Target, a DUF167 domain-containing protein from Thermithiobacillus: MSQAAPAPYRWVAGDLILSVHVQPGAKRTQVAGLHAGAVKIRLQARPVEGAANAALIAFLAEQFGLPRKAVQILQGESSREKRLRLRTPAPERVAAVLQSWVLQA

Starting nanobody, numbered sequentially along the chain: QVQLQESGGGLVQPGGSLRLSCAASGDVDSIFLSGWYRQSPGKQRELVATISRDGIAFHVYSVKGRFTISRENAKNAWYLQMNSLKPEDTGVYYCHAILIRLSESWGQGTQVTVSS

A model of the two together, with the target as the first chain:
Amino acid sequence: MSQAAPAPYRWVAGDLILSVHVQPGAKRTQVAGLHAGAVKIRLQARPVEGAANAALIAFLAEQFGLPRKAVQILQGESSREKRLRLRTPAPERVAAVLQSWVLQA
Amino acid sequence: QVQLQESGGGLVQPGGSLRLSCAASGDVDSIFLSGWYRQSPGKQRELVATISRDGIAFHVYSVKGRFTISRENAKNAWYLQMNSLKPEDTGVYYCHAILIRLSESWGQGTQVTVSS
């Protein structure tokens, strides 16, 4: 077993796997760097599970140009630490989004 | 830390070819996505092509069929073969890497000029 933290994003068979740390209750949704090896995302959503998860899914779908059904929480539904699967995002969109996140973070 | 160095730019006539090279050094295992960008005069820097560590390539529409990105894992390098060059391909070309720690690295840029 590896003791190293996984990368905050990785490819799996054309899908993008993201590890995120969510901070609900923000004035606007934004990526704010890394938190313990996960992408830190401040969410404009009430700090209740259903609203935060819906806002996160909507944000990621919009960023990566995907329908919301293509963004699935794999792990951490009730946690601020989440792992998500983004199904088949276009590689050029992934490049643009990650570059934007690097610049905004 | 990853350092990137481009080479291969220059002046060519329309229809000519150039091959750009990007050499990566440092923590090269942290590279998630490799690419080439360009900046034409008066325009914003734009994506040209990307390639993953597994060799999955993408080219933007304006260069598809004329440019080919490739990588050489043993040398920690990737390349842009540029064929059938047009004046509108003129610009500064930058190699680029997105790293697994939500960071990026850029080369210094190499000038490509396509002029008769």

All structures and binding effects described here are computed predictions, not measurements.

## Round 1

Q: What does F32→L/L99→W/L102→P do to the starting nanobody?

A: It is predicted to destabilize the complex greatly, leaving no reliable pose. Originally, F32 in CDR1 rests against target Y9, R10, W11 and L98, while L99 and L102 in CDR3 form backbone hydrogen bonds to target Y9. Proline cannot donate such a bond, but the edits' separate effects are unknown.

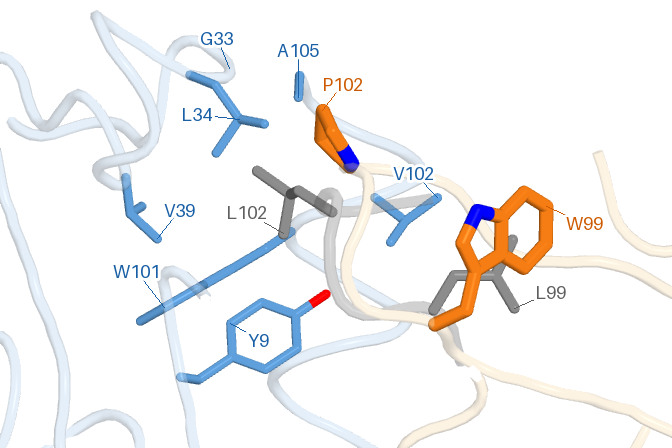
L102→P/L99→W overlaid on the earlier pose near target Y9, L34 and W101, with old side chains gray, new ones orange and target residues blue. In every panel, a dashed line is a polar contact in that particular model; a bond that most other predictions lack is treated as absent in the text.

## Round 2

Q: What happens with F32→W alone?

A: Strong destabilization is predicted, and the nanobody cannot be placed with confidence. Tryptophan keeps the aromatic character, but its larger ring may not fit among target Y9, W11 and L98.

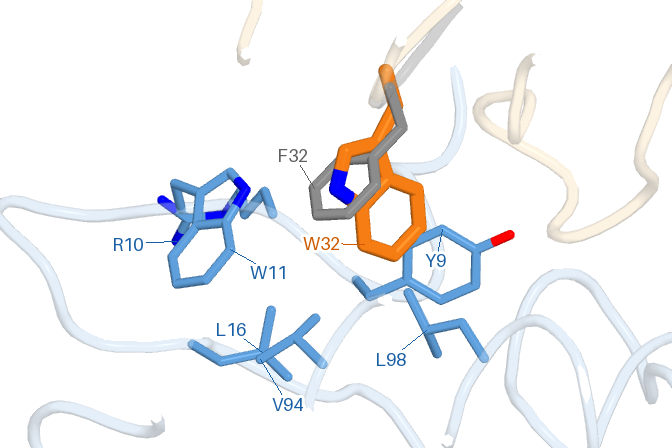
F32→W overlaid on the earlier pose near target Y9, W11 and L98.

## Round 3

Q: How does F32→I/F58→S/I100→F fare?

A: These edits are predicted to destabilize the complex severely, with no dependable pose. They remove the ring at 32 and the CDR2 ring lying on target P91 and E92, and enlarge the CDR3 side chain beside target A7. Any of these could be responsible.

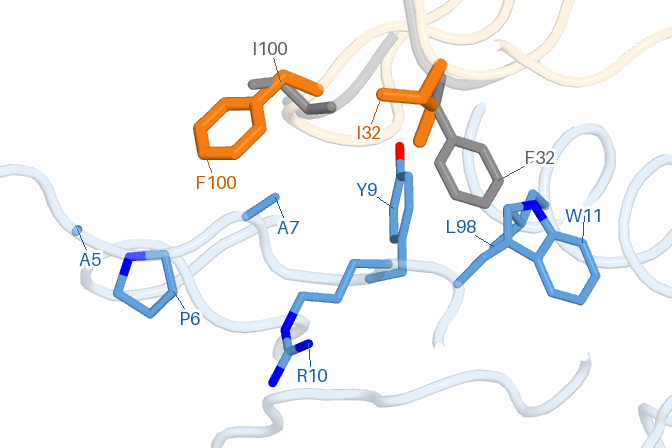
F32→I/I100→F overlaid on the earlier pose near target A7, Y9 and W11.

## Round 4

Q: What is the effect of E104→S in CDR3?

A: It is predicted to stabilize the complex and becomes the running best. Glutamate lay against target V102, whereas serine only grazes target Q99 and V102, and framework Y37 loses its hydrogen bond to target Q99. The contacts do not explain the gain, though removing a charge beside a nonpolar helix residue may help.

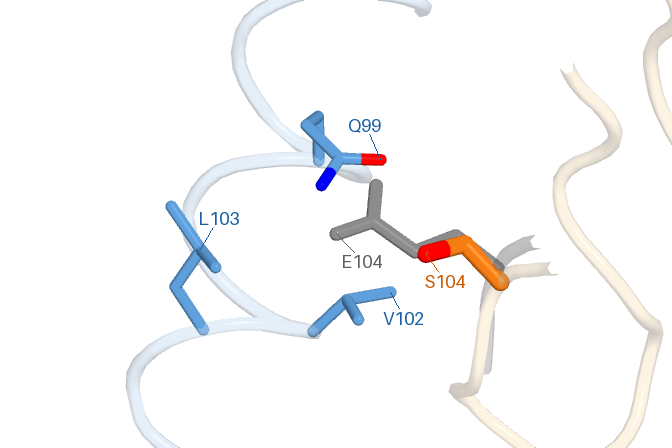
E104→S beside target Q99 and V102.

## Round 5

Q: How does L102→K compare with the running best?

A: The complex is predicted to be greatly destabilized, and no trustworthy pose emerges. Besides its backbone bond to target Y9, leucine nestles among target Y9, G33, L34, W101, V102 and A105. This largely nonpolar pocket probably offers little to compensate a buried charge.

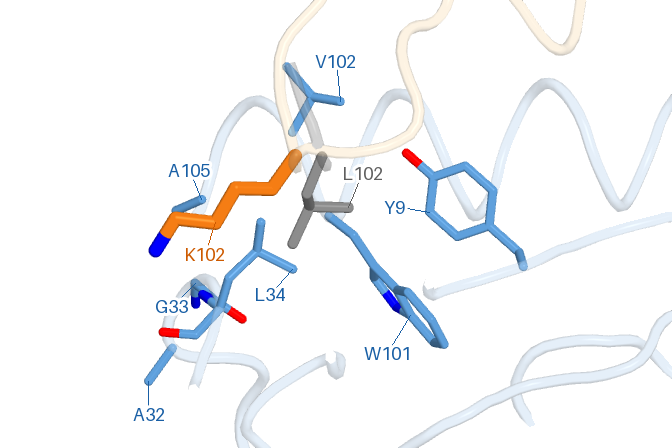
L102→K overlaid on the earlier pose near target Y9, L34 and W101.

## Round 6

Q: What follows from L33→M/I100→P/S104→Q?

A: A large destabilization is predicted, with the binding mode unresolved. In the running best, L33 in CDR1 meets target A95, I100 meets target A7, and S104 brushes the target helix. Proline might distort CDR3 between its backbone bonds, but it is not tested alone.

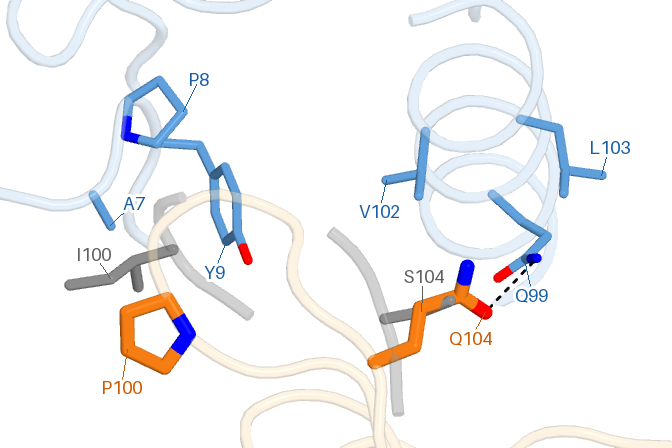
I100→P/S104→Q near target A7, Y9, Q99 and V102.

## Round 7

Q: What does S103→R in CDR3 change?

A: Predicted stability stays about the same, and the edit is not kept. Serine skims target Y9 and V102, and arginine skims only V102, suggesting a peripheral position. New contacts from nanobody I98 to target A95 and nanobody R101 to target L34 bring no clear benefit.

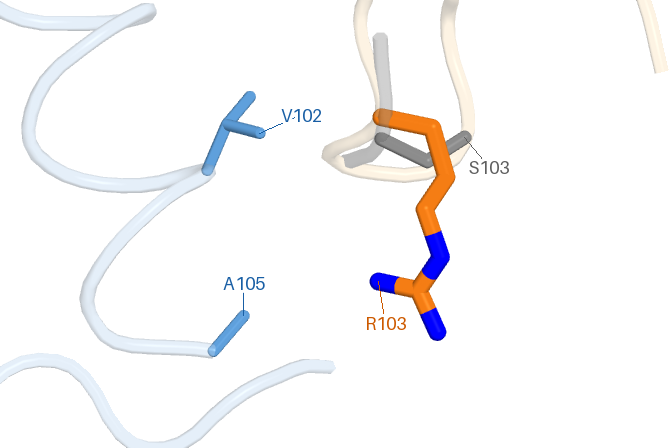
S103→R beside target V102 and A105.

## Round 8

Q: How does the complex respond to T50→I/I98→M/L102→F?

A: The trio is predicted to destabilize it sharply. In CDR2, position 50 goes from grazing target A95 to resting on P91, E92 and A95. In CDR3, M98 trades target Y9 for V102. F102 reaches target V31 and V39 but lacks the backbone bond to Y9. Nanobody Y37 and H96 also gain contact with target Q99, yet the added contacts may not make up for the weakened hold on Y9.

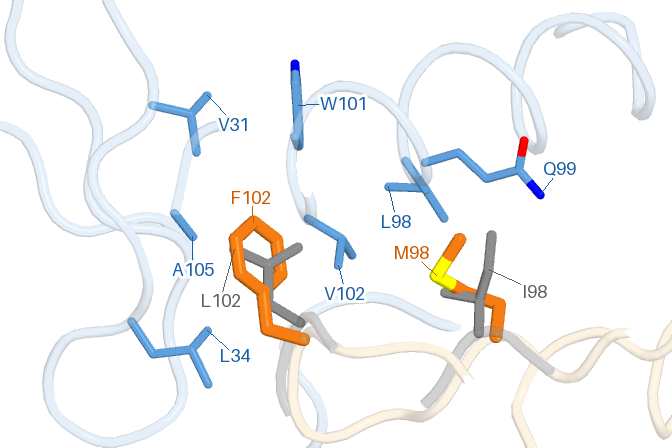
L102→F/I98→M among target V31, L34, L98 and W101.

## Round 9

Q: What comes of L33→D/L99→F/L102→Q?

A: The prediction is severe destabilization, without a credible pose. Aspartate brings a charge to the position facing target A95, glutamine makes the pocket residue at 102 polar, and phenylalanine replaces a residue backbone-bonded to target Y9. The polar substitutions are plausible but unproven causes.

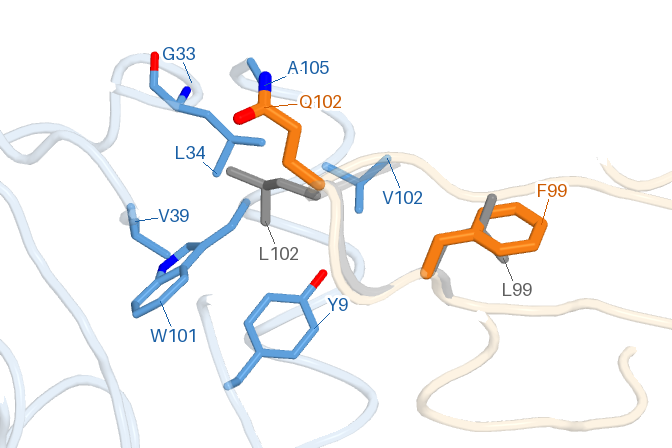
L102→Q/L99→F overlaid on the earlier pose near target Y9, L34 and W101.

## Round 10

Q: What about F58→V/I98→L/L102→Q?

A: This combination is predicted to destabilize the complex heavily, leaving its arrangement uncertain. F58 had rested on target E92, and I98 on target Y9, L98 and Q99. Sharing L102→Q with the previous round makes that edit a suspect without isolating it.

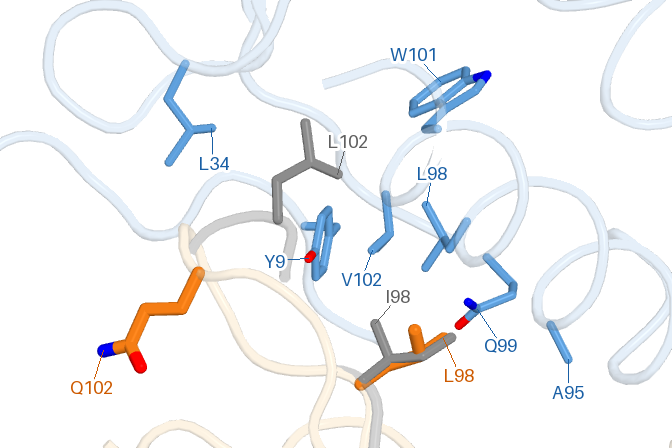
L102→Q/I98→L overlaid on the earlier pose near target Y9, L98 and W101.

## Round 11

Q: What does L33→I do?

A: It is predicted to stabilize the complex and joins E104→S in the running best. Leucine touched target A95, while isoleucine covers both V94 and A95, and nanobody I98 now reaches A95 too. Branching nearer the backbone seems to suit this nonpolar helix face.

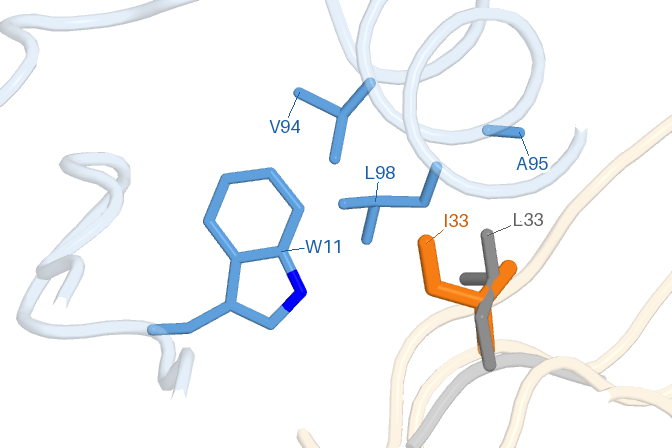
L33→I against target V94 and A95.

## Round 12

Q: How does the same swap fare as L102→I?

A: Here it is predicted to destabilize the complex greatly. Isoleucine still touches target G33, L34, W101 and V102 and adds V39, but loses both the packing and the backbone bond with Y9. Nanobody I98 also loses target Q99. The pocket apparently depends on shape as well as hydrophobicity.

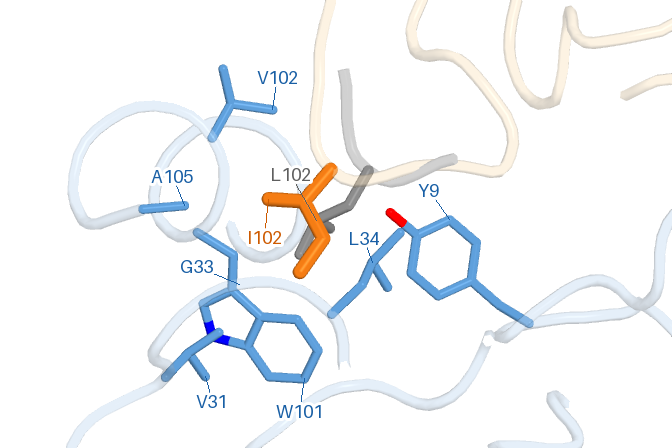
L102→I among target Y9, L34, W101 and V102.

## Round 13

Q: What results from L99→P?

A: A major destabilization is predicted, with no convincing pose. L99 engages target Y9 through its backbone. Proline lacks an amide hydrogen and restricts backbone angles, so it probably disrupts this pairing with the target strand.

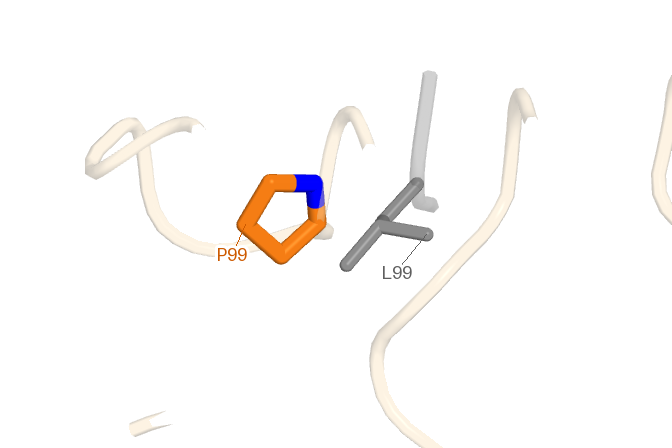
L99→P, with no target residue close enough to be drawn.

## Round 14

Q: What is the outcome of F32→D/I98→F/S104→V?

A: The edits are predicted to destabilize the complex strongly, and the nanobody binds in a different pose. D32 only brushes target Y9 and W11, where phenylalanine was well surrounded. Position 98 shifts from target A95, L98 and Q99 to Y9, W11, P91, V94 and A95. S104, by now hydrogen-bonded to target Q99, gives way to a valine on P91 and E92. The rearrangement obscures each edit's role.

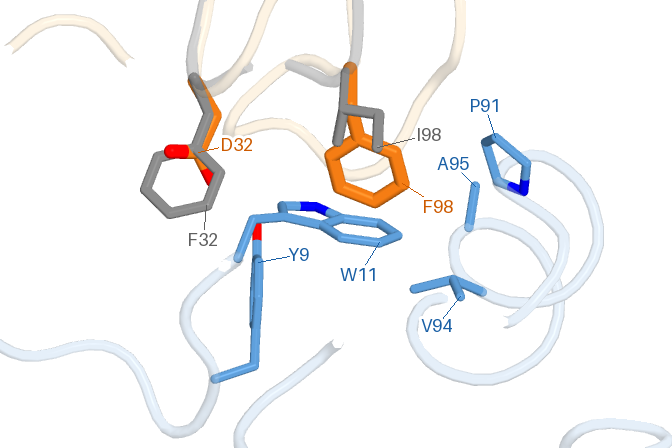
I98→F/F32→D near target Y9, W11 and V94, with the old binder overlaid on the new pose.

## Round 15

Q: What does I100→V change?

A: The complex is predicted to be about as stable as before, so isoleucine stays. Both side chains touch A7 in a target loop, suggesting that the extra carbon contributes little.

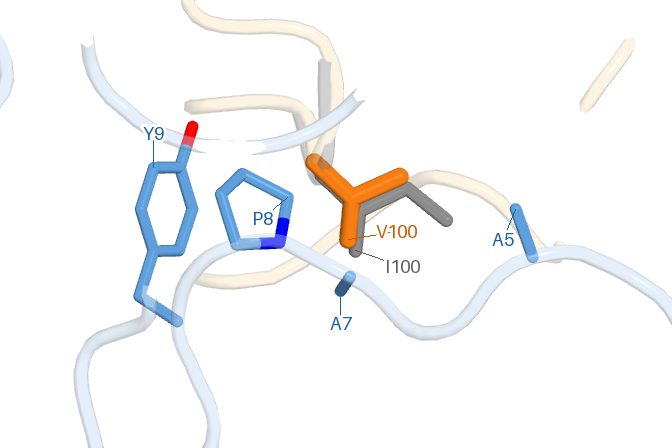
I100→V beside target A7 and Y9.

## Round 16

Q: How does R53→D/I100→Q/R101→V fare?

A: Together the edits are predicted to stabilize the complex, and all are carried forward. Q100 exchanges isoleucine's contact with target A7 for packing on Y9 and a hydrogen bond to its backbone. In CDR2, D53 grazes target W11 where arginine had no steady contact, and neighboring D54 settles against W11. V101, like the arginine before it, barely reaches target Y9 and L34. A better hold on the target strand may explain the gain, but no single edit can be credited.

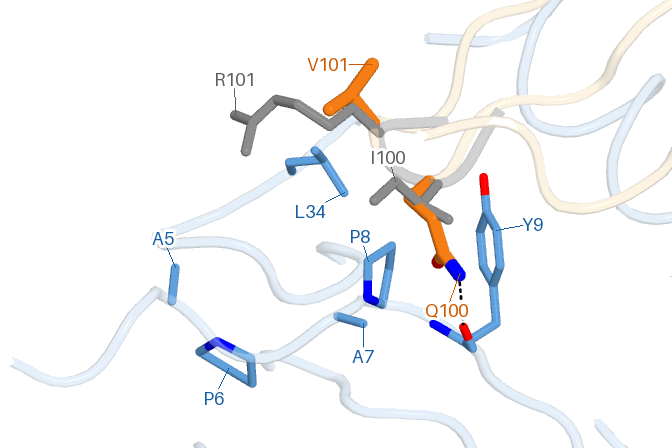
I100→Q/R101→V near target A7, Y9 and L34.

## Round 17

Q: What is the effect of D54→E?

A: It is predicted to leave stability essentially unchanged and is not adopted. Both acidic side chains lie against target W11, so this site appears to tolerate the added length.

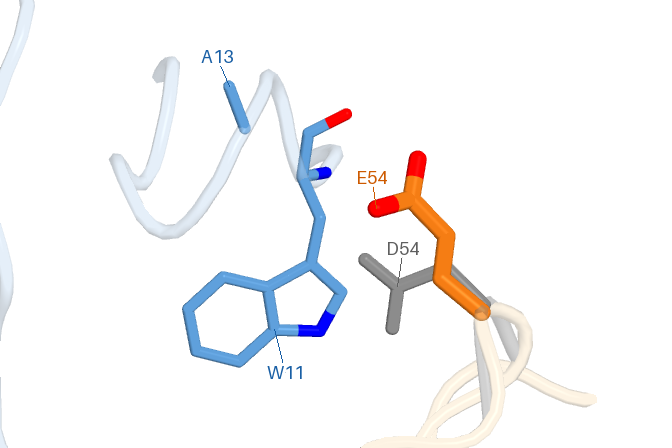
D54→E beside target W11 and A13.

## Round 18

Q: What happens with D29→F/S52→N/A57→T?

A: Stabilization of the complex is predicted, making this the running best. N52 in CDR2 rests on target W11, as serine did. Positions 29 in CDR1 and 57 in CDR2 have no steady target contact before or after, so the contacts leave the gain unexplained.

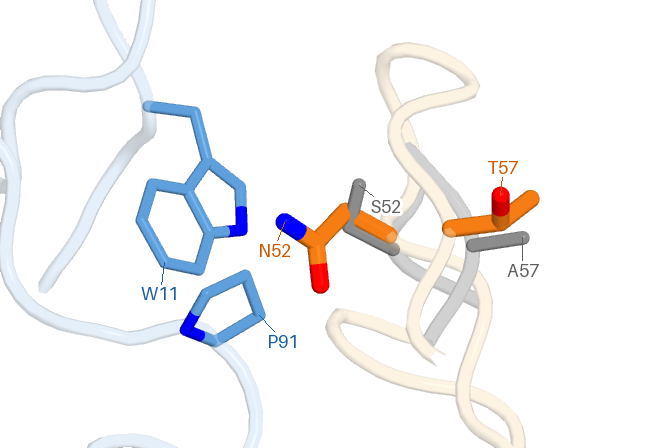
S52→N/A57→T near target W11 and P91.

## What the target wants

The best design overall carries D29→F/L33→I/S52→N/R53→D/A57→T/I100→Q/R101→V/E104→S. It is predicted to form a far more stable complex than the start, with a confidently modelled interface.

Final sequence: QVQLQESGGGLVQPGGSLRLSCAASGDVFSIFISGWYRQSPGKQRELVATINDDGITFHVYSVKGRFTISRENAKNAWYLQMNSLKPEDTGVYYCHAILQVLSSSWGQGTQVTVSS

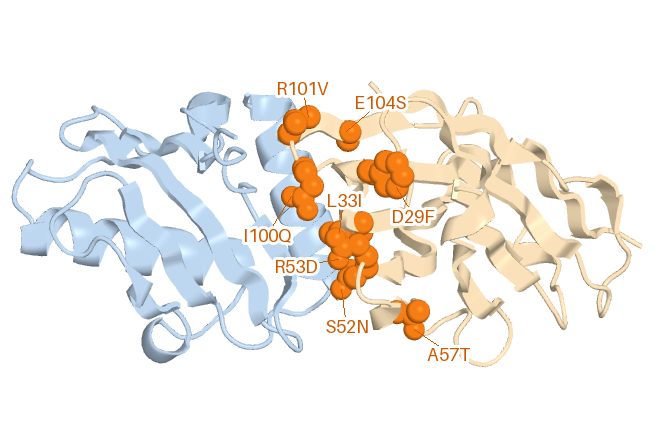
The final complex, with the target pale blue, the binder pale orange and side chains that differ from the start as orange spheres.

The predictions favor a nanobody that holds both the target's Y9–W11 strand and its P91–V102 helical surface. The core is F32 against target Y9, W11, L16 and L98, L102 in the pocket by target L34 and W101, and backbone bonds from L99 and L102 to target Y9. Every variant altering these nanobody residues is predicted to be much less stable, although many carry other edits too.

Along the helix, the models favor branched nonpolar I33 and I98 around target V94, A95 and L98, and small, neutral S104, which joins H96 in hydrogen-bonding to target Q99. Framework L47 and CDR2 F58 rest on target E92. Polar residues suit the edges: N52 and D54 lie on target W11, and Q100 lies on Y9, though its hydrogen bond is absent from the final model. Positions 54, 100 and 103 tolerate some change.

The predictions argue against a larger ring at 32, proline at 99, and either a charge or a differently branched side chain at 102.